Substitutions in an antibody Fv against an archaeal cupin domain-containing protein

The starting design is an antibody Fv: VH: QVQLVQSGAEVKKPGASVKVSCKASGYTFTDKEMNWVRQAPGQGLEWMGNIFPGEGYTNYNEKFKNRVTMTRDTSTSTVYMELSSLRSEDTAVYYCARSIFDVLDYWGQGTLVTVSS VL: DIVMTQSPDSLAVSLGERATINCKSSQSYLDDEITKALVTWYQQKPGQPPKLLIYWTSKLASGVPDRFSGSGSGTDFTLTISSLQAEDVAVYYCQNNFTLPLTFGGGTKVEIK

Its target is a cupin domain-containing protein from Archaea, possibly a single domain of it: MKIFRYQEATEFEPIAGVRRRMLACGEKAQIVEYFLPKGTIFPLHMHPHEQTGFVERGVLRVSIGGQEYILGAGDGYYIPPNVEHSTTALEDCINVDVFSPPRDEYKDR

Computed backbone of the complex, before any changes:
Amino acid sequence: MKIFRYQEATEFEPIAGVRRRMLACGEKAQIVEYFLPKGTIFPLHMHPHEQTGFVERGVLRVSIGGQEYILGAGDGYYIPPNVEHSTTALEDCINVDVFSPPRDEYKDR
Amino acid sequence: QVQLVQSGAEVKKPGASVKVSCKASGYTFTDKEMNWVRQAPGQGLEWMGNIFPGEGYTNYNEKFKNRVTMTRDTSTSTVYMELSSLRSEDTAVYYCARSIFDVLDYWGQGTLVTVSS
Amino acid sequence: DIVMTQSPDSLAVSLGERATINCKSSQSYLDDEITKALVTWYQQKPGQPPKLLIYWTSKLASGVPDRFSGSGSGTDFTLTISSLQAEDVAVYYCQNNFTLPLTFGGGTKVEIK
């Protein structure tokens, strides 16, 4: 696949109002968009995939390795492999994450 | 080690405001969020909101958004919660509680606010 | 807002016996094994502030005896006291850890039978 059309992306709703779209996926990197209604908490978790990302819109509280940060539009973050992290939408947010390697569970949903 | 010490009990009339203080010690004040939780007599717990002391960013429970203001003074490691337009239903013990990952790990002793006509 | 429903409202248990407290959330994450609901448990003794007992569903807070344990997934969560002691007489609250505003269960009063 070379071109990924936004309107063709499969939207997954892990909890009411939260939307996730895989925007693009290659062999080594995957781009995922989240829409997070105000108040959404992605509880503390970790994964072997390296994660970079940024806030496109809104205010996001990010907890990485026991430290908390308040991020606004344009702010980026890096989450090393297997580091515990959590995110909270303090306003309606759009954030974009890049995973390496791709998360296989996001390819179908 | 970690201590949260609150100001003393208050008696108020309906329509007044109250400002409760919470002085933190035993940790780096700007590293953790501070929450306010209230408990009406014989009732459960109700989260009012929090403040991130480093930047002063506040997040209020919508129920209180128009009546609550949370502030901090980093030079004294103190958080304040002000509740305006008091009603009899606001009679409660008000707790400050520190959090990380929304886990309230240390609590103040509580401040009784009584609203009576 | 997420409603946290505790059962039972009160519980009488003989010393040394098992006490089980249930907490049910009104929502959870759908079938996404990467992101899931977590809860926190607090103990409140008469005249005292709440005290952190268990966080992230199953992790014991510092200084909490190992007779306390937590478990659960989806919408259903459990606090267990394997052998009730006199000092365990308290009200226990669960807290939603996956949606703001933070919400608490109505509490479960544990007494000695």

All structures and outcomes here are a model's predictions, plausible but untested by experiment. Numbering runs sequentially along each chain and follows no antibody scheme.

On the heavy side, E33 and D102 form salt bridges with target R61, while F52, Y57 and F101 rest against target I70, L90 and L44, respectively. Light Y29 lies against target P14, I15 and P43. The backbones of light L30, F98 and L100 hydrogen-bond to those of target P14, I41 and G39, respectively.

1. The light chain takes D to E at position 31 and I to F at position 34, and the candidate ranks about level with the start. Light D31 only grazes target F12 and R109, and the longer glutamate finds no lasting partner. Light residue 34 trades target Y106 for H47, P48 and H49. The start remains the working design.

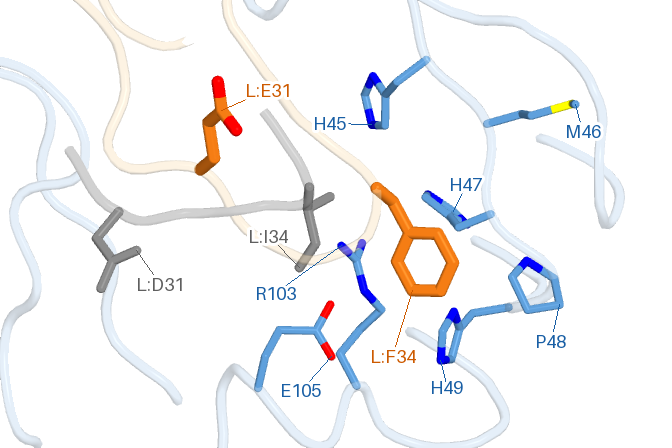
Light D to E at position 31 and I to F at position 34 near target H47, P48 and H49, with old side chains gray, new ones orange and target residues blue. Throughout, dashed lines are the polar contacts of just the one model drawn; the text counts only contacts that most of the models share.

2. Light I to F at position 34 comes with light N to L at position 97, and computed binding goes up. This time light F34 settles against target F42, P43 and H45, a patch of rings that plausibly suits an aromatic side chain. Light residue 97 stays marginal, while light D31 and E33 gain salt bridges to target R20 and R103, respectively. Neither substitution can be credited alone, and both enter the working design.

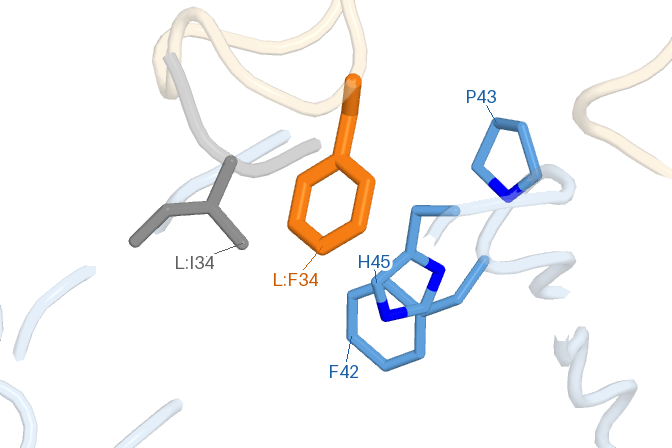
Light I to F at position 34 beside target F42, P43 and H45, with the old binder laid onto the new pose.

3. With light Y to D at position 29 and light L to P at position 100, the candidate ranks far lower. The model cannot place it reliably, so only the old contacts offer an explanation. Aspartate would put a charge where light Y29 meets nonpolar target P14, I15, F42 and P43. Proline lacks an amide hydrogen and may disrupt the backbone pairing with target G39.

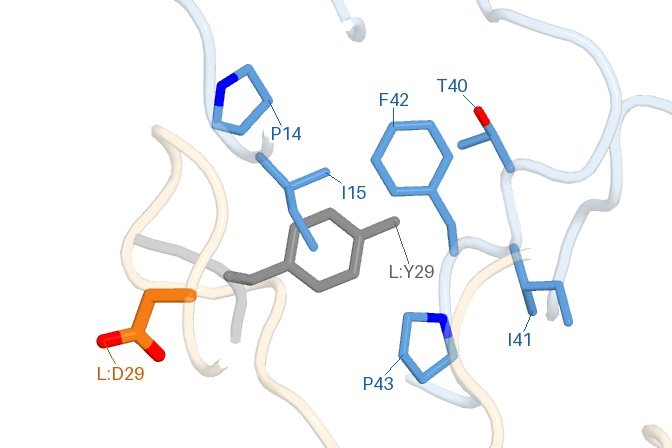
Light Y to D at position 29, laid onto the earlier pose, near target P14, I15, F42 and P43.

4. This candidate combines heavy D to Y at position 31, heavy Y to M at position 57, light Y to M at position 29 and light L to W at position 97. It ranks far lower, and its placement is uncertain. It gives up two tyrosines that both pack and hydrogen-bond, heavy Y57 near target L90 and E91 and light Y29 near target I41 and P43. It also adds bulk at two marginal positions, and any of these changes could be responsible.

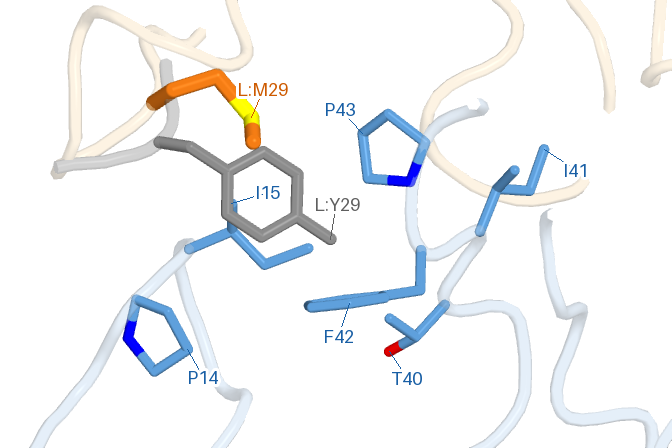
Light Y to M at position 29 near target P14, I15, I41 and P43.

5. The light chain takes S to P at position 28, L to K at position 97, F to R at position 98 and L to H at position 100. Computed binding drops sharply, and no dependable pose emerges. In the working design, light F98 and L100 cover target I15 and I41, so charged and polar replacements may suit this greasy stretch poorly.

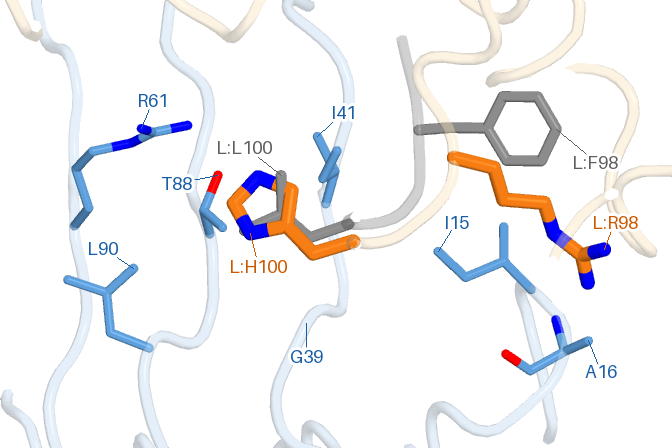
Light F to R at position 98 and L to H at position 100 near target I15, G39, I41 and T88.

6. Heavy N to T at position 59 leaves the ranking essentially unchanged. Both small polar side chains merely brush target L90, so there seems little to gain or lose. The working design keeps asparagine.

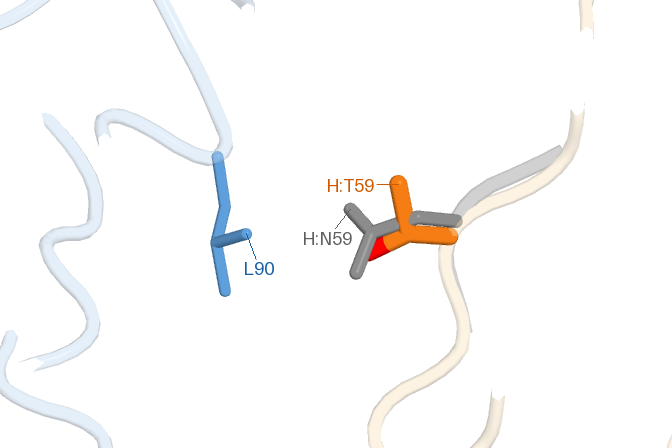
Heavy N to T at position 59 beside target L90.

7. Light A to W at position 37 ranks lower. The indole reaches target P43, which alanine only skims, but light Y29 loses its packing against target P14 and F42, and light L30 loses target F12. The added bulk appears to shift the loop away from more useful contacts.

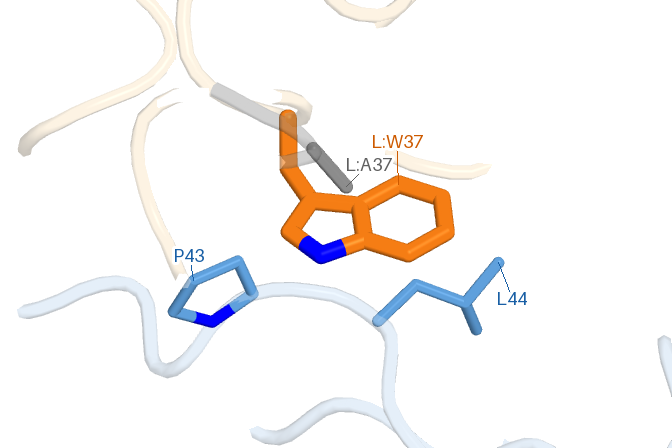
Light A to W at position 37 beside target P43 and L44.

8. Heavy N to L at position 50 is paired with light D to Q at position 31, and computed binding goes down. Heavy residue 50 hardly engages target R61 in either form. Neutral light Q31 cannot keep the aspartate's salt bridges to target R20 and R109, which makes it the likelier cause.

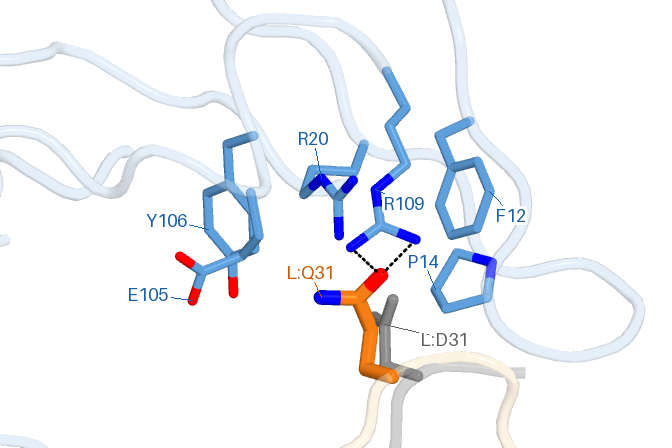
Light D to Q at position 31 near target R20, Y106 and R109.

9. Light Y to W at position 29 ranks higher. Tryptophan keeps the packing against target P14, I15, F42 and P43 and the hydrogen bond to the I41 backbone, and it also reaches target V18 and T40. The larger ring probably fills this mostly nonpolar site better while still offering a hydrogen-bond donor. This becomes the working design.

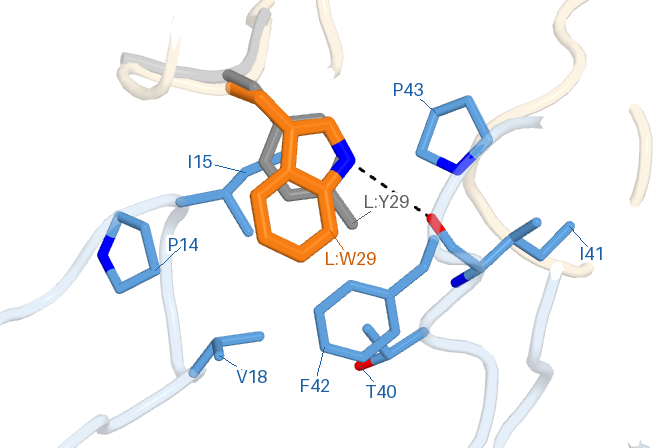
Light Y to W at position 29 among target P14, I15, V18, T40, F42 and P43.

10. With light F to L at position 34, computed binding goes down. Leucine touches the same target F42, P43 and H45, but light W29 loses its hydrogen bond to target I41 and light F98 comes off target P43. The smaller side chain may seat the light-chain loops less snugly.

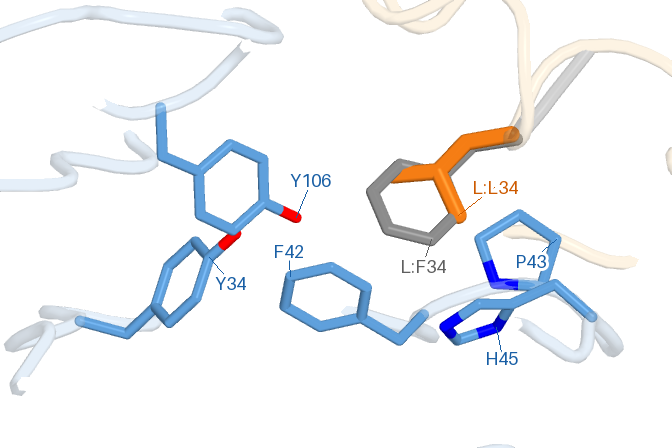
Light F to L at position 34 beside target F42, P43 and H45.

11. Heavy Y to N at position 57 and light D to T at position 31 together rank far lower. Heavy residue 57 leaves target V59 and L90 for I70, and light residue 31 exchanges its salt bridge with target R20 for contact with F12. Light L30 and F98 also lose packing. The new contacts apparently do not make up for these losses.

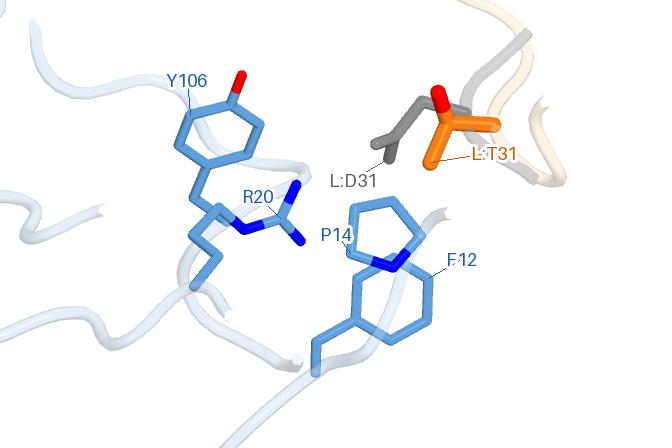
Light D to T at position 31 near target F12 and R20.

12. The candidate with heavy Y to V at position 57 and light L to Y at position 100 ranks lower. Light Y100 keeps leucine's contacts and adds a hydrogen bond to target R61, but the short heavy V57 loses target V59 and scarcely reaches L90. Light W29 also loses its hydrogen bond, and the losses seem to outweigh the gains.

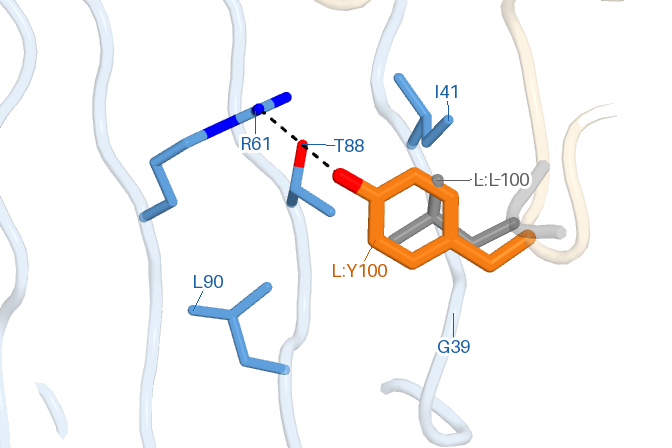
Light L to Y at position 100 near target G39, I41, R61 and T88.

13. Heavy N to R at position 59 joins light D to S at position 31, light F to M at position 98 and light L to I at position 102. Computed binding falls steeply. Heavy R59 reaches target L90, but the salt bridge from light residue 31 to target R20 disappears. Light M98 keeps its backbone bond to target I41 without the ring's packing on I15 and P43, and light I102 makes no lasting contact. The lost charge pair and packing are both plausible causes.

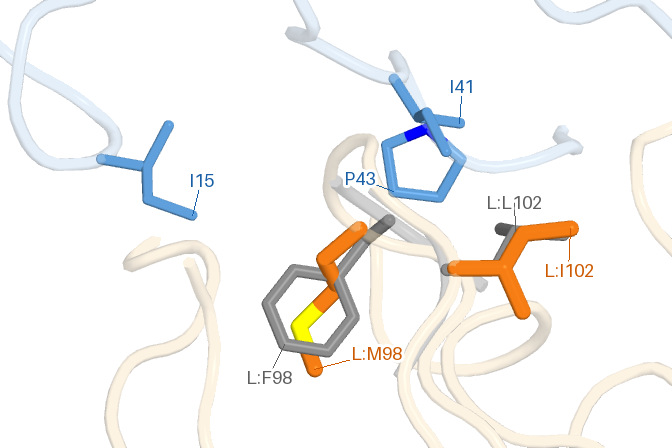
Light F to M at position 98 and L to I at position 102 near target I15, I41 and P43.

14. Heavy N to R at position 59, heavy F to A at position 101, light F to W at position 34 and light L to I at position 97 give a candidate that ranks far lower. Heavy R59 now sits near target K38, a like charge, and heavy A101 loses target S63 and G66. Light W34 moves from target F42, P43 and H45 to H47, P48, H49 and R103, while light I97 stays marginal. Repulsion and an oversized ring may both contribute.

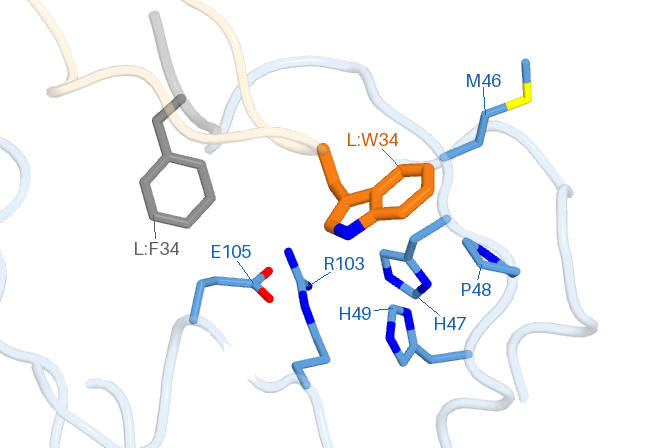
Light F to W at position 34 near target H47, P48, H49 and R103, with the old binder laid onto the new pose.

15. Heavy F to S at position 101 comes with light F to L at position 34, light F to I at position 98 and light T to M at position 99. The candidate ranks higher and becomes the working design. Heavy S101 gives up the ring's packing and makes a backbone hydrogen bond to target E68. Heavy I100 now rests against that glutamate, heavy E33 is no longer close to its like charge, and heavy D102 gains contacts with target I41 and T88. Light L34 holds the same patch, light I98 keeps only the backbone bond to target I41, and light M99 is peripheral. Since leucine at light 34 ranks lower alone, the gain probably comes from the other substitutions, perhaps through a reseated heavy CDR3 loop.

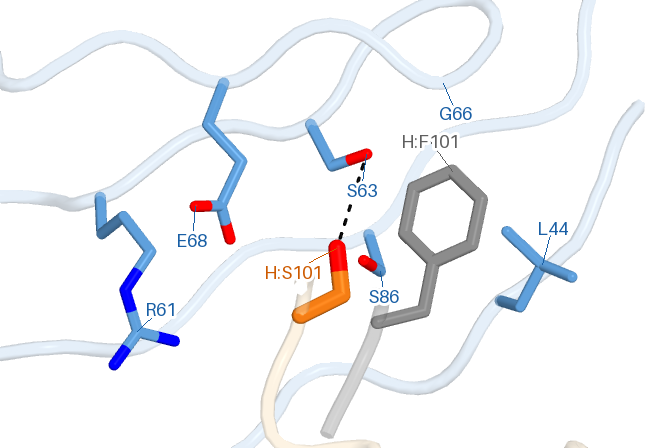
Heavy F to S at position 101 near target L44, S63, G66 and E68.

Candidate 15 is the best overall, ranking far higher than the start with a confidently predicted interface. It differs from the start by heavy S101 and light W29, L34, L97, I98 and M99.

Final sequence: VH: QVQLVQSGAEVKKPGASVKVSCKASGYTFTDKEMNWVRQAPGQGLEWMGNIFPGEGYTNYNEKFKNRVTMTRDTSTSTVYMELSSLRSEDTAVYYCARSISDVLDYWGQGTLVTVSS VL: DIVMTQSPDSLAVSLGERATINCKSSQSWLDDELTKALVTWYQQKPGQPPKLLIYWTSKLASGVPDRFSGSGSGTDFTLTISSLQAEDVAVYYCQNLIMLPLTFGGGTKVEIK

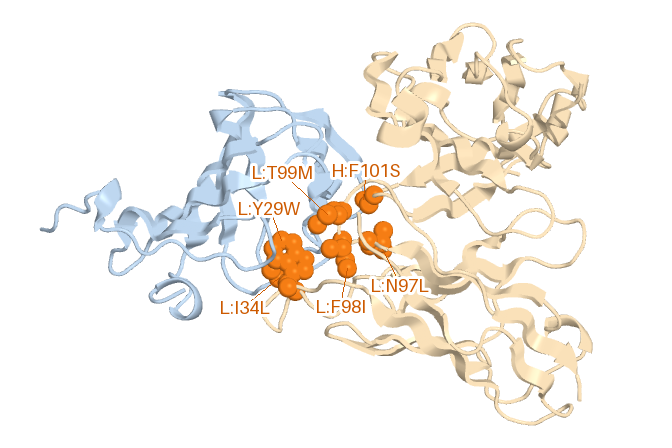
The final complex, with the target pale blue, the binder pale orange and side chains that differ from the start as orange spheres.

The predictions favor a large aromatic at light 29, with tryptophan preferred to tyrosine against target P14, I15, V18, F42 and P43. They also favor a hydrophobic residue at light 34 lying on target F42, P43 and H45, where phenylalanine beats leucine in the direct comparison. An acid at light 31 facing target R20 and tyrosine at heavy 57 on target L90 look worth keeping: every candidate that removes either ranks lower, though always alongside other substitutions. Heavy E33 and D102 supply the acids that pair with target R61.

Light 30, 98 and 100 hold target P14, I41 and G39 through backbone bonds and carry nonpolar side chains in the best design. The rings at light 98 and heavy 101 can be spared in a suitable combination. The predictions argue against tryptophan at light 37 and, less certainly because the substitutions come in groups, against charge at light 29, 97 or 98, proline at light 100, tryptophan at light 34, and arginine at heavy 59 near target K38.